Q: What is the target?

A: A HEPN domain-containing protein from Thermocladium, or possibly one domain of it.

Q: The target sequence is MVRCELEYVNAVRSKIGFDVPPIEEEGTMDEENCFAYAGIYLLGDIYVVYMKDEERVCIEEASTIDEAREVAKRFVKSIC

The starting design, an 88-residue minibinder, is NPRRELSPVEREAYRLLREVHREIMEAAGLGDDEEPKRRNPAEAVSDPALREAVREIFRFLAAMDQLSDEEILARAAALLEKMRAVLQ

Here is the predicted structure of the unmutated complex.
Amino acid sequence: MVRCELEYVNAVRSKIGFDVPPIEEEGTMDEENCFAYAGIYLLGDIYVVYMKDEERVCIEEASTIDEAREVAKRFVKSIC
Amino acid sequence: NPRRELSPVEREAYRLLREVHREIMEAAGLGDDEEPKRRNPAEAVSDPALREAVREIFRFLAAMDQLSDEEILARAAALLEKMRAVLQ
């Protein structure tokens, strides 16, 4: 379930920070001003998919790495 | 959460880093590849220095909305300098 509420996004974002690399990431940046990024982070026993386009951040929690990968791929293709 | 308009500084950062990203991909021999990379923005790049450069660009842009305009200017300038050195 994708959540984009700012308070939720900020709470999760404070835990993953800039300094911790994602375990996997996907993205594209085409010449038509398109940017899409999805980073997969492991927080405790839960995978967190951090998804950003140029204008906002959304997050989805996943219970398996395969689920997280599908979420990330779908997001990137949906933007670019 | 509503879509946020980009500041002029953010627009310029995207423009500059998109151009540098294109230069890095050309240096890696991937300039004619039009399909997006899937699992890792740098996955197709075999040269370790170029691969890390692509990762840094994407991660900076992914987190840029958390930065002030002043922080964006400083970090983008430092990143561009680093990328120019990598391309030498």
């Amino acid at each position: 379930m994708v959540r984009c509420e700012l308070e939720y996004v900020n709470a999760v974002r404070s835990k993953i920070g800039f300094d911790v690399p994602p375990i996997e990431e996907e993205g594209t940046m085409d010449e038509e001003n398109c940017f899409a990024y999805a980073g997969i982070y492991l927080l405790g026993d839960i995978y967190v998919v951090y998804m950003k386009d140029e204008e906002r951040v959304c997050i989805e929690e996943a219970s398996t790495i395969d689920e997280a990968r599908e979420v990330a791929k779908r997001f990137v293709k949906s933007i670019c | 959460n509503p879509r946020r308009e980009l500041s002029p500084v953010e627009r310029e950062a995207y423009r500059l880093l998109r151009e540098v990203h294109r230069e890095i991909m050309e240096a890696a021999g991937l300039g004619d590849d039009e399909e997006p990379k899937r699992r890792n923005p740098a996955e197709a790049v075999s040269d370790p220095a170029l691969r890390e450069a692509v990762r840094e660009i994407f991660r900076f842009l992914a987190a840029m909305d958390q930065l002030s305009d002043e922080e964006i200017l400083a970090r983008a300038a430092a990143l561009l300098e680093k990328m120019r050195a990598v391309l030498q």

Where does it sit?

A: Across target strands bearing M29, F35, Y37 and Y50, bordered by acidic E25 and D53 to E55 and basic R13 and K52. The complexes are modelled and the binding outcomes predicted from them; nothing is measured.

Q: The first mutant is P2E/K37I. Binder loop residue P2 has no lasting contact, and K37, in helix 2, grazes target G27. Does it bind more tightly?

A: Yes, it is predicted to. E2 packs against target C4, which may help, while I37 makes no steady contact. Neither is tested alone; both carry forward.

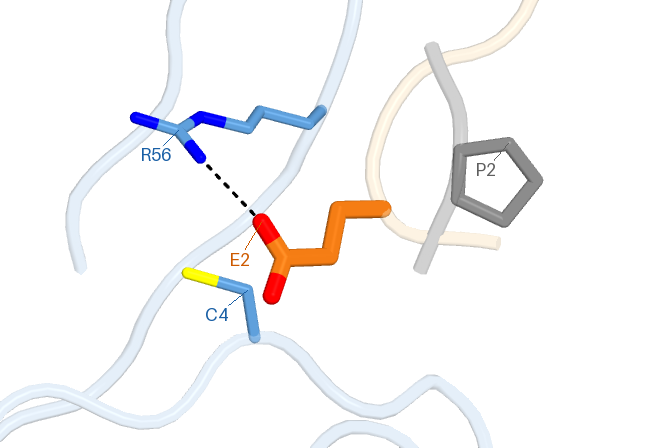
P2E near target C4 and R56, with the old side chain gray, the new one orange and target residues blue. Dashes in these pictures mark polar contacts in a single prediction; a bond that most other predictions lack is treated as absent in the text.

Q: Y14, in helix 1, packs against target F35 and E54 and hydrogen-bonds to K52; Q66, in helix 3, rests on target R13. Does Y14R/Q66A favour binding?

A: The prediction disfavours it. R14 pairs with E54 but loses the F35 packing and brings positive charge near K52, while A66 hardly reaches R13. The salt bridge apparently cannot compensate.

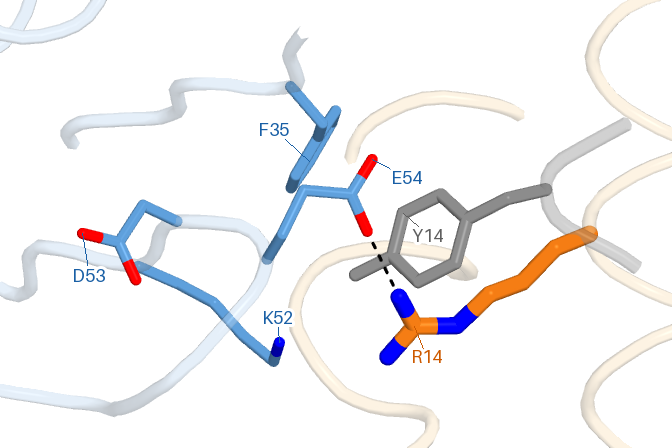
Y14R with target F35, K52, D53 and E54.

Q: R59, in helix 3, forms a salt bridge with target E25. What is the impact of R59N/Q66F, which also replaces the glutamine on R13?

A: Negative, most likely. F66 spreads over target N10, R13, F18 and Y50, but N59 loses E25. The charge pair may matter more than extra packing.

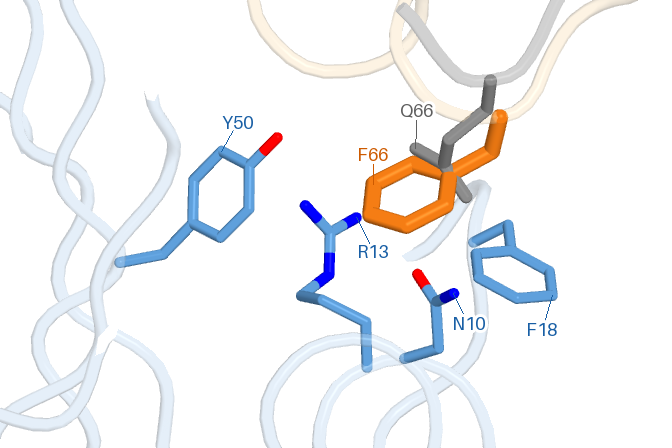
Q66F with target N10, R13, F18 and Y50.

Q: Would I regret ordering Y14D/Q66K, replacing the residues on target F35 and R13?

A: Probably; predicted binding is far worse, with no reliable placement on the target. Aspartate near E54 and lysine near R13 could both meet repulsion.

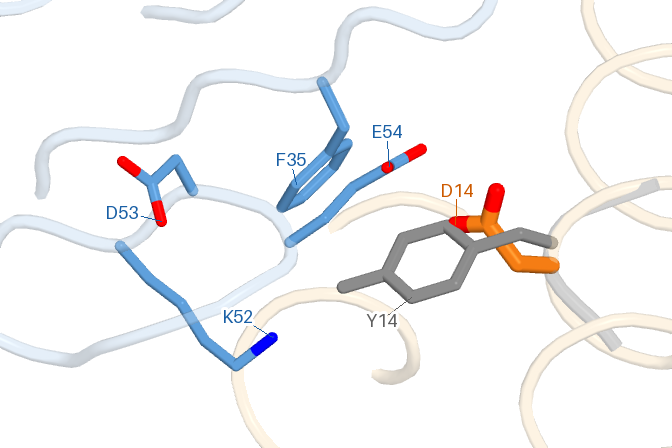
Y14D laid onto the earlier design's pose, with target F35, K52, D53 and E54.

Q: V20, in helix 1, has no steady contact. R39, in helix 2, packs on target K77 and shares a backbone hydrogen bond with G27. Is V20L/R39N a stronger binder?

A: No, it is predicted to be much weaker. N39 trades both contacts for target E26, and L20 stays off the interface. The contacts don't clearly explain so large a drop.

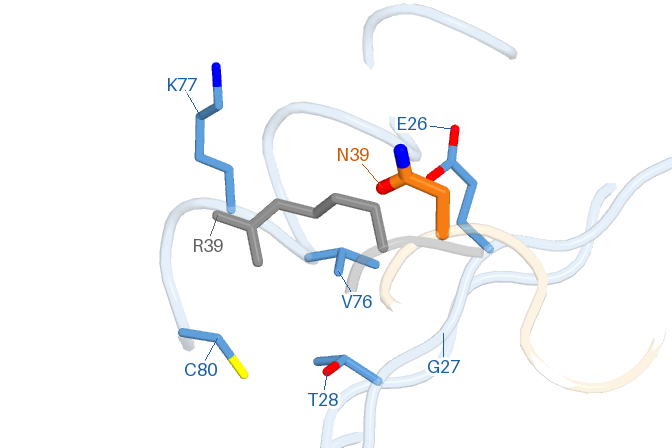
R39N with target E26, G27, T28, V76, K77 and C80.

Q: Binder loop residue L6 lies against target E54. A62, in helix 3, packs on target Y37, its backbone hydrogen-bonding to Y50. Does L6R/A62E bind more tightly?

A: No, expected binding is far weaker, and the modelled complex is uncertain. A charged glutamate may fit poorly into alanine's space among aromatic rings, though R6 could contribute.

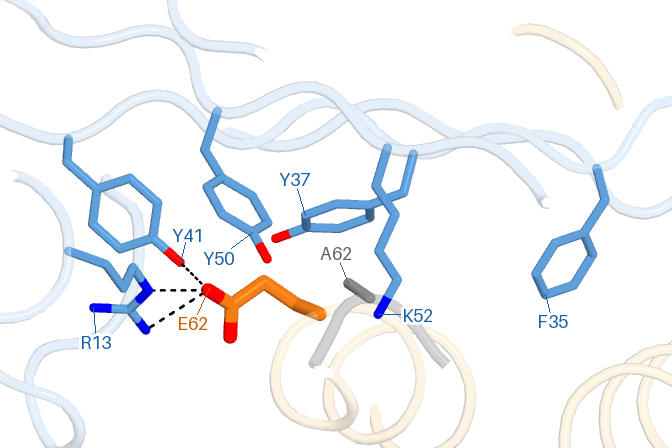
A62E with target R13, F35, Y37, Y41, Y50 and K52.

Q: Loop residue R3 bridges to target D53 and E55, beside R56. F58, in helix 3, covers target G27, T28, M29, F35 and Y37. Comment on R3Q/F58L.

A: It disfavours predicted binding. Neutral Q3 loses its salt bridges, and binder R4 loses its backbone bond to E55. L58 reaches the same residues as phenylalanine, though perhaps less snugly.

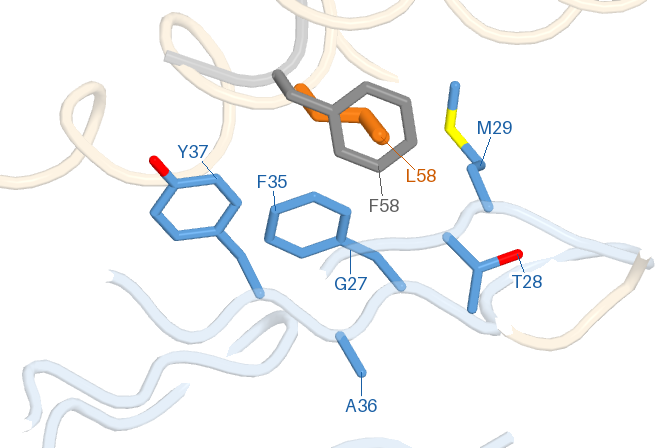
F58L with target G27, T28, M29, F35, A36 and Y37.

Q: How about the impact of R3Q/R59I, replacing the arginines paired with target D53, E55 and E25?

A: Strongly negative, most likely, and no dependable binding mode emerges. Both acidic patches would lose a charged partner, which plausibly loosens the binder at separate points.

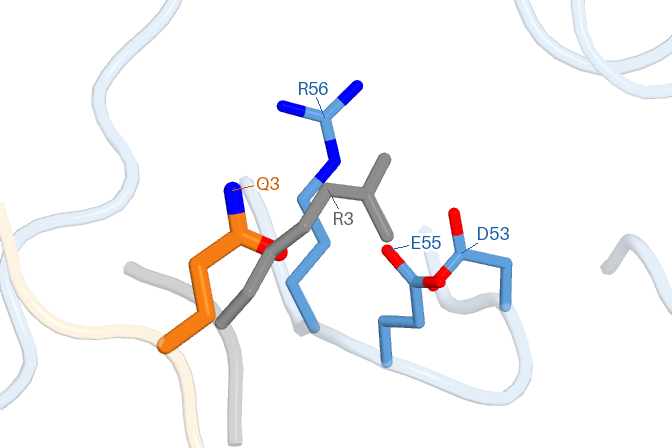
R3Q with target D53, E55 and R56.

Q: Loop residue D32 has no regular contact, while A62 sits on target Y37. Is D32Y/A62M an order I'd regret?

A: Probably; the prediction is much worse, with no convincing docked arrangement. Methionine, like glutamate, may be too large at 62, but Y32 could also be responsible.

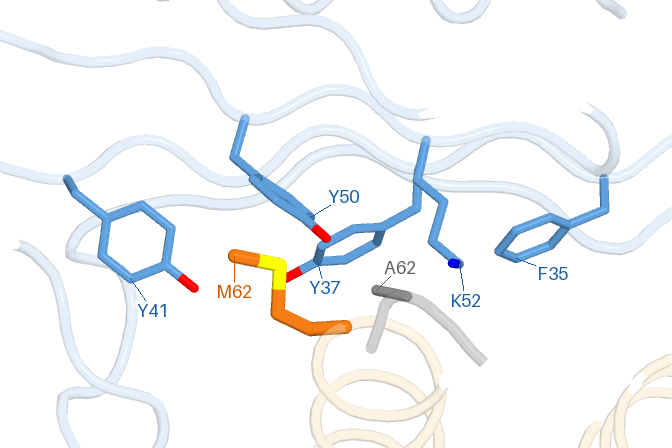
A62M with target F35, Y37, Y41, Y50 and K52.

Q: Y14F/F58L changes both aromatics that touch target F35. Is it stronger?

A: No, weaker in the prediction. F14 packs on target M29, F35 and E54 but cannot hydrogen-bond to K52, and L58 keeps its neighbours. Both F58L mutants fall behind, hinting that this surface prefers a broad ring.

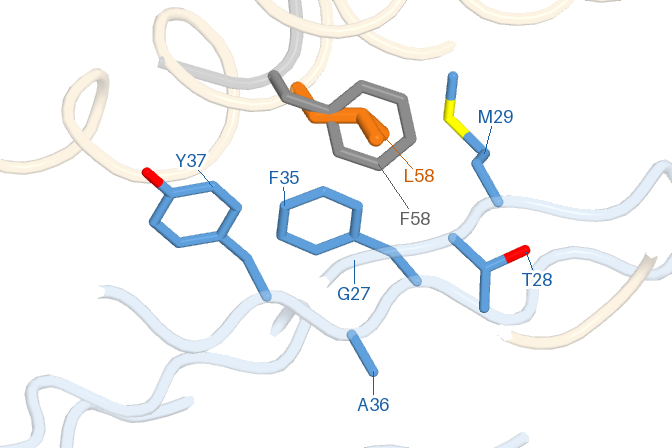
F58L with target G27, T28, M29, F35, A36 and Y37.

Q: R38, in helix 2, pairs with target D30 and hydrogen-bonds through its backbone to T28; Q66 lies on target R13. Does R38Q/Q66Y beat the best design so far?

A: No; predicted binding is weaker. Q38 loses its contacts. Y66 packs broadly and hydrogen-bonds to R13, but binder D65 switches its salt bridge from R13 to target K52. Again, added packing may not offset a lost arginine.

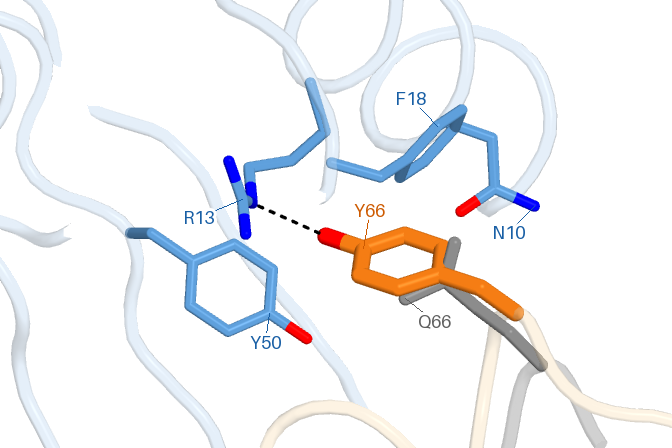
Q66Y with target N10, R13, F18 and Y50.

Q: Returning to the arginine on target D53 and E55 and the ring over M29 and F35, does R3K/F58I favour binding?

A: It strongly disfavours predicted binding. K3 keeps E55 but not D53, and I58 loses target T28 and M29. Preserving charge and hydrophobicity seems insufficient without the original shapes.

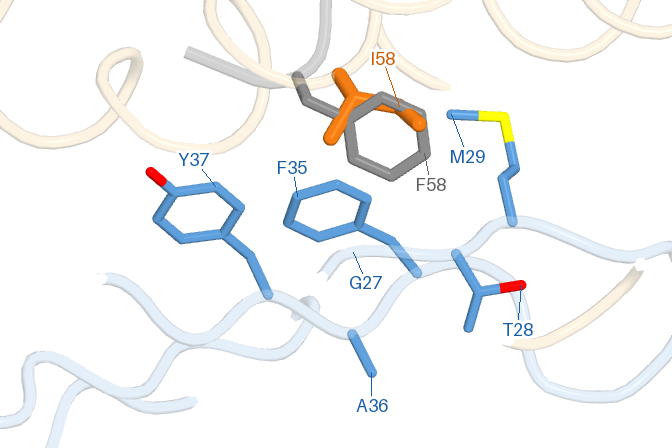
F58I with target G27, T28, M29, F35, A36 and Y37.

Q: L17, in helix 1, just brushes target M29, and D32 has no steady partner. What impact does L17I/D32Y have?

A: Very negative, most likely. Y32 packs on target D30 and E31 and hydrogen-bonds to the M29 backbone, while I17 has no lasting contact. Those gains don't explain the result; the binder's own fold might be disturbed.

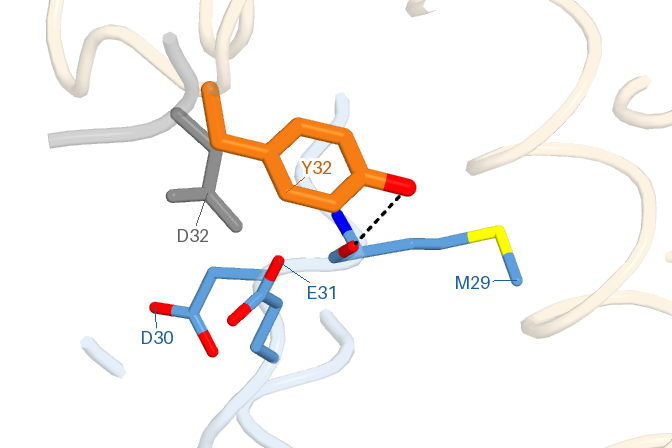
D32Y with target M29, D30 and E31.

Q: Binder loop residue E5 has no stable contact, and H21, in helix 1, packs on target M29. Would I regret E5P/H21F?

A: No, it improves predicted binding, and both mutations carry forward. F21 stays on M29, P5 grazes target E55, and binder R22 gains target E31. Phenylalanine may suit methionine better than polar histidine does, and proline may stiffen the loop; neither is isolated. Binder Y14 loses its hydrogen bond to K52, so that bond seems dispensable.

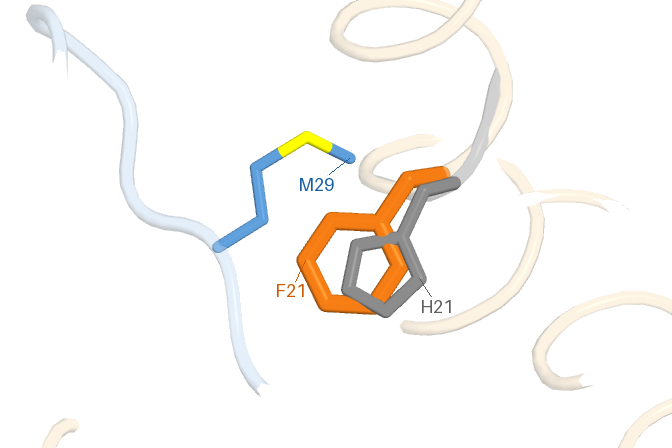
H21F with target M29.

Q: With that P5 skimming target E55 and binder L6 on E54, is P5N/L6Q stronger?

A: No, it is expected to be far weaker. Q6 hydrogen-bonds to the E54 backbone instead of packing, N5 has no steady contact, and binder R3 loses D53. The more polar loop may be less well positioned.

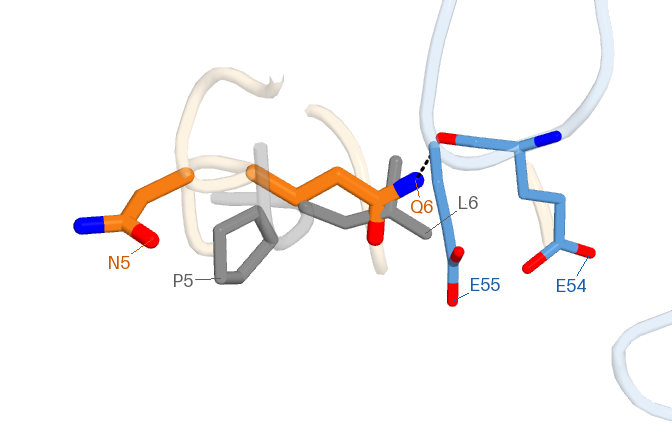
P5N and L6Q with target E54 and E55.

Q: L17 only grazes target M29, and loop residue S46 has no persistent contact. Does L17F/S46K bind more tightly?

A: No, modelled binding is weaker. Neither new residue holds a target contact, so any effect is probably indirect; binder R55 loses its salt bridge to target E25.

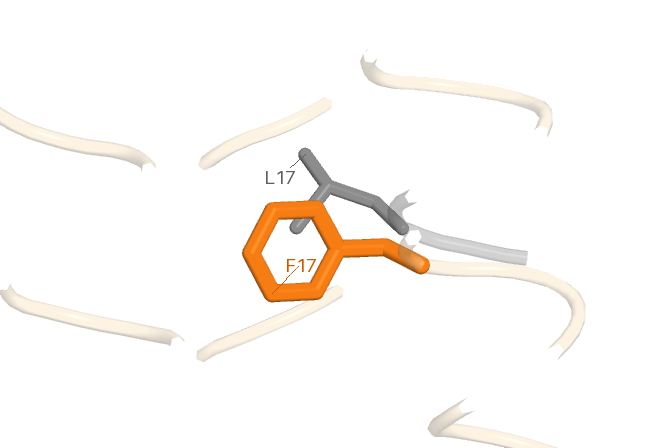
L17F, with no target residue close enough to draw.

Q: Which design comes out best?

A: The one carrying P2E/E5P/H21F/K37I, with a confidently modelled interface and far better predicted binding than the start: NERRPLSPVEREAYRLLREVFREIMEAAGLGDDEEPIRRNPAEAVSDPALREAVREIFRFLAAMDQLSDEEILARAAALLEKMRAVLQ

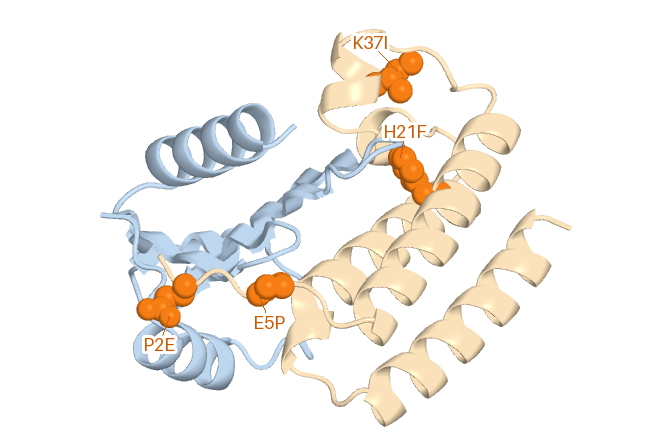
The final complex, with the target pale blue, the binder pale orange and side chains that differ from the start as orange spheres.

Q: What does this target want from a binder?

A: The predictions favor aromatics at binder positions 14, 21 and 58, alongside L61, covering target M29, F35 and Y37, with a small alanine at 62. Around them, they favor arginines facing acids: binder R3 to target D53 and E55, R18 to E54, R22 to E31, and R55 and R59 to E25. Binder D65 and Q66 meet target R13, and the N-terminal loop does best with E2, P5 and L6.

They disfavor losing the ring at 58, enlarging 62, putting charge at 14 or a polar residue at 6, and replacing R3, R38, R39 or R59. Extra contacts from aromatics at 32 or 66 bring no predicted gain. Because the mutations come in pairs, each single-position preference remains an inference.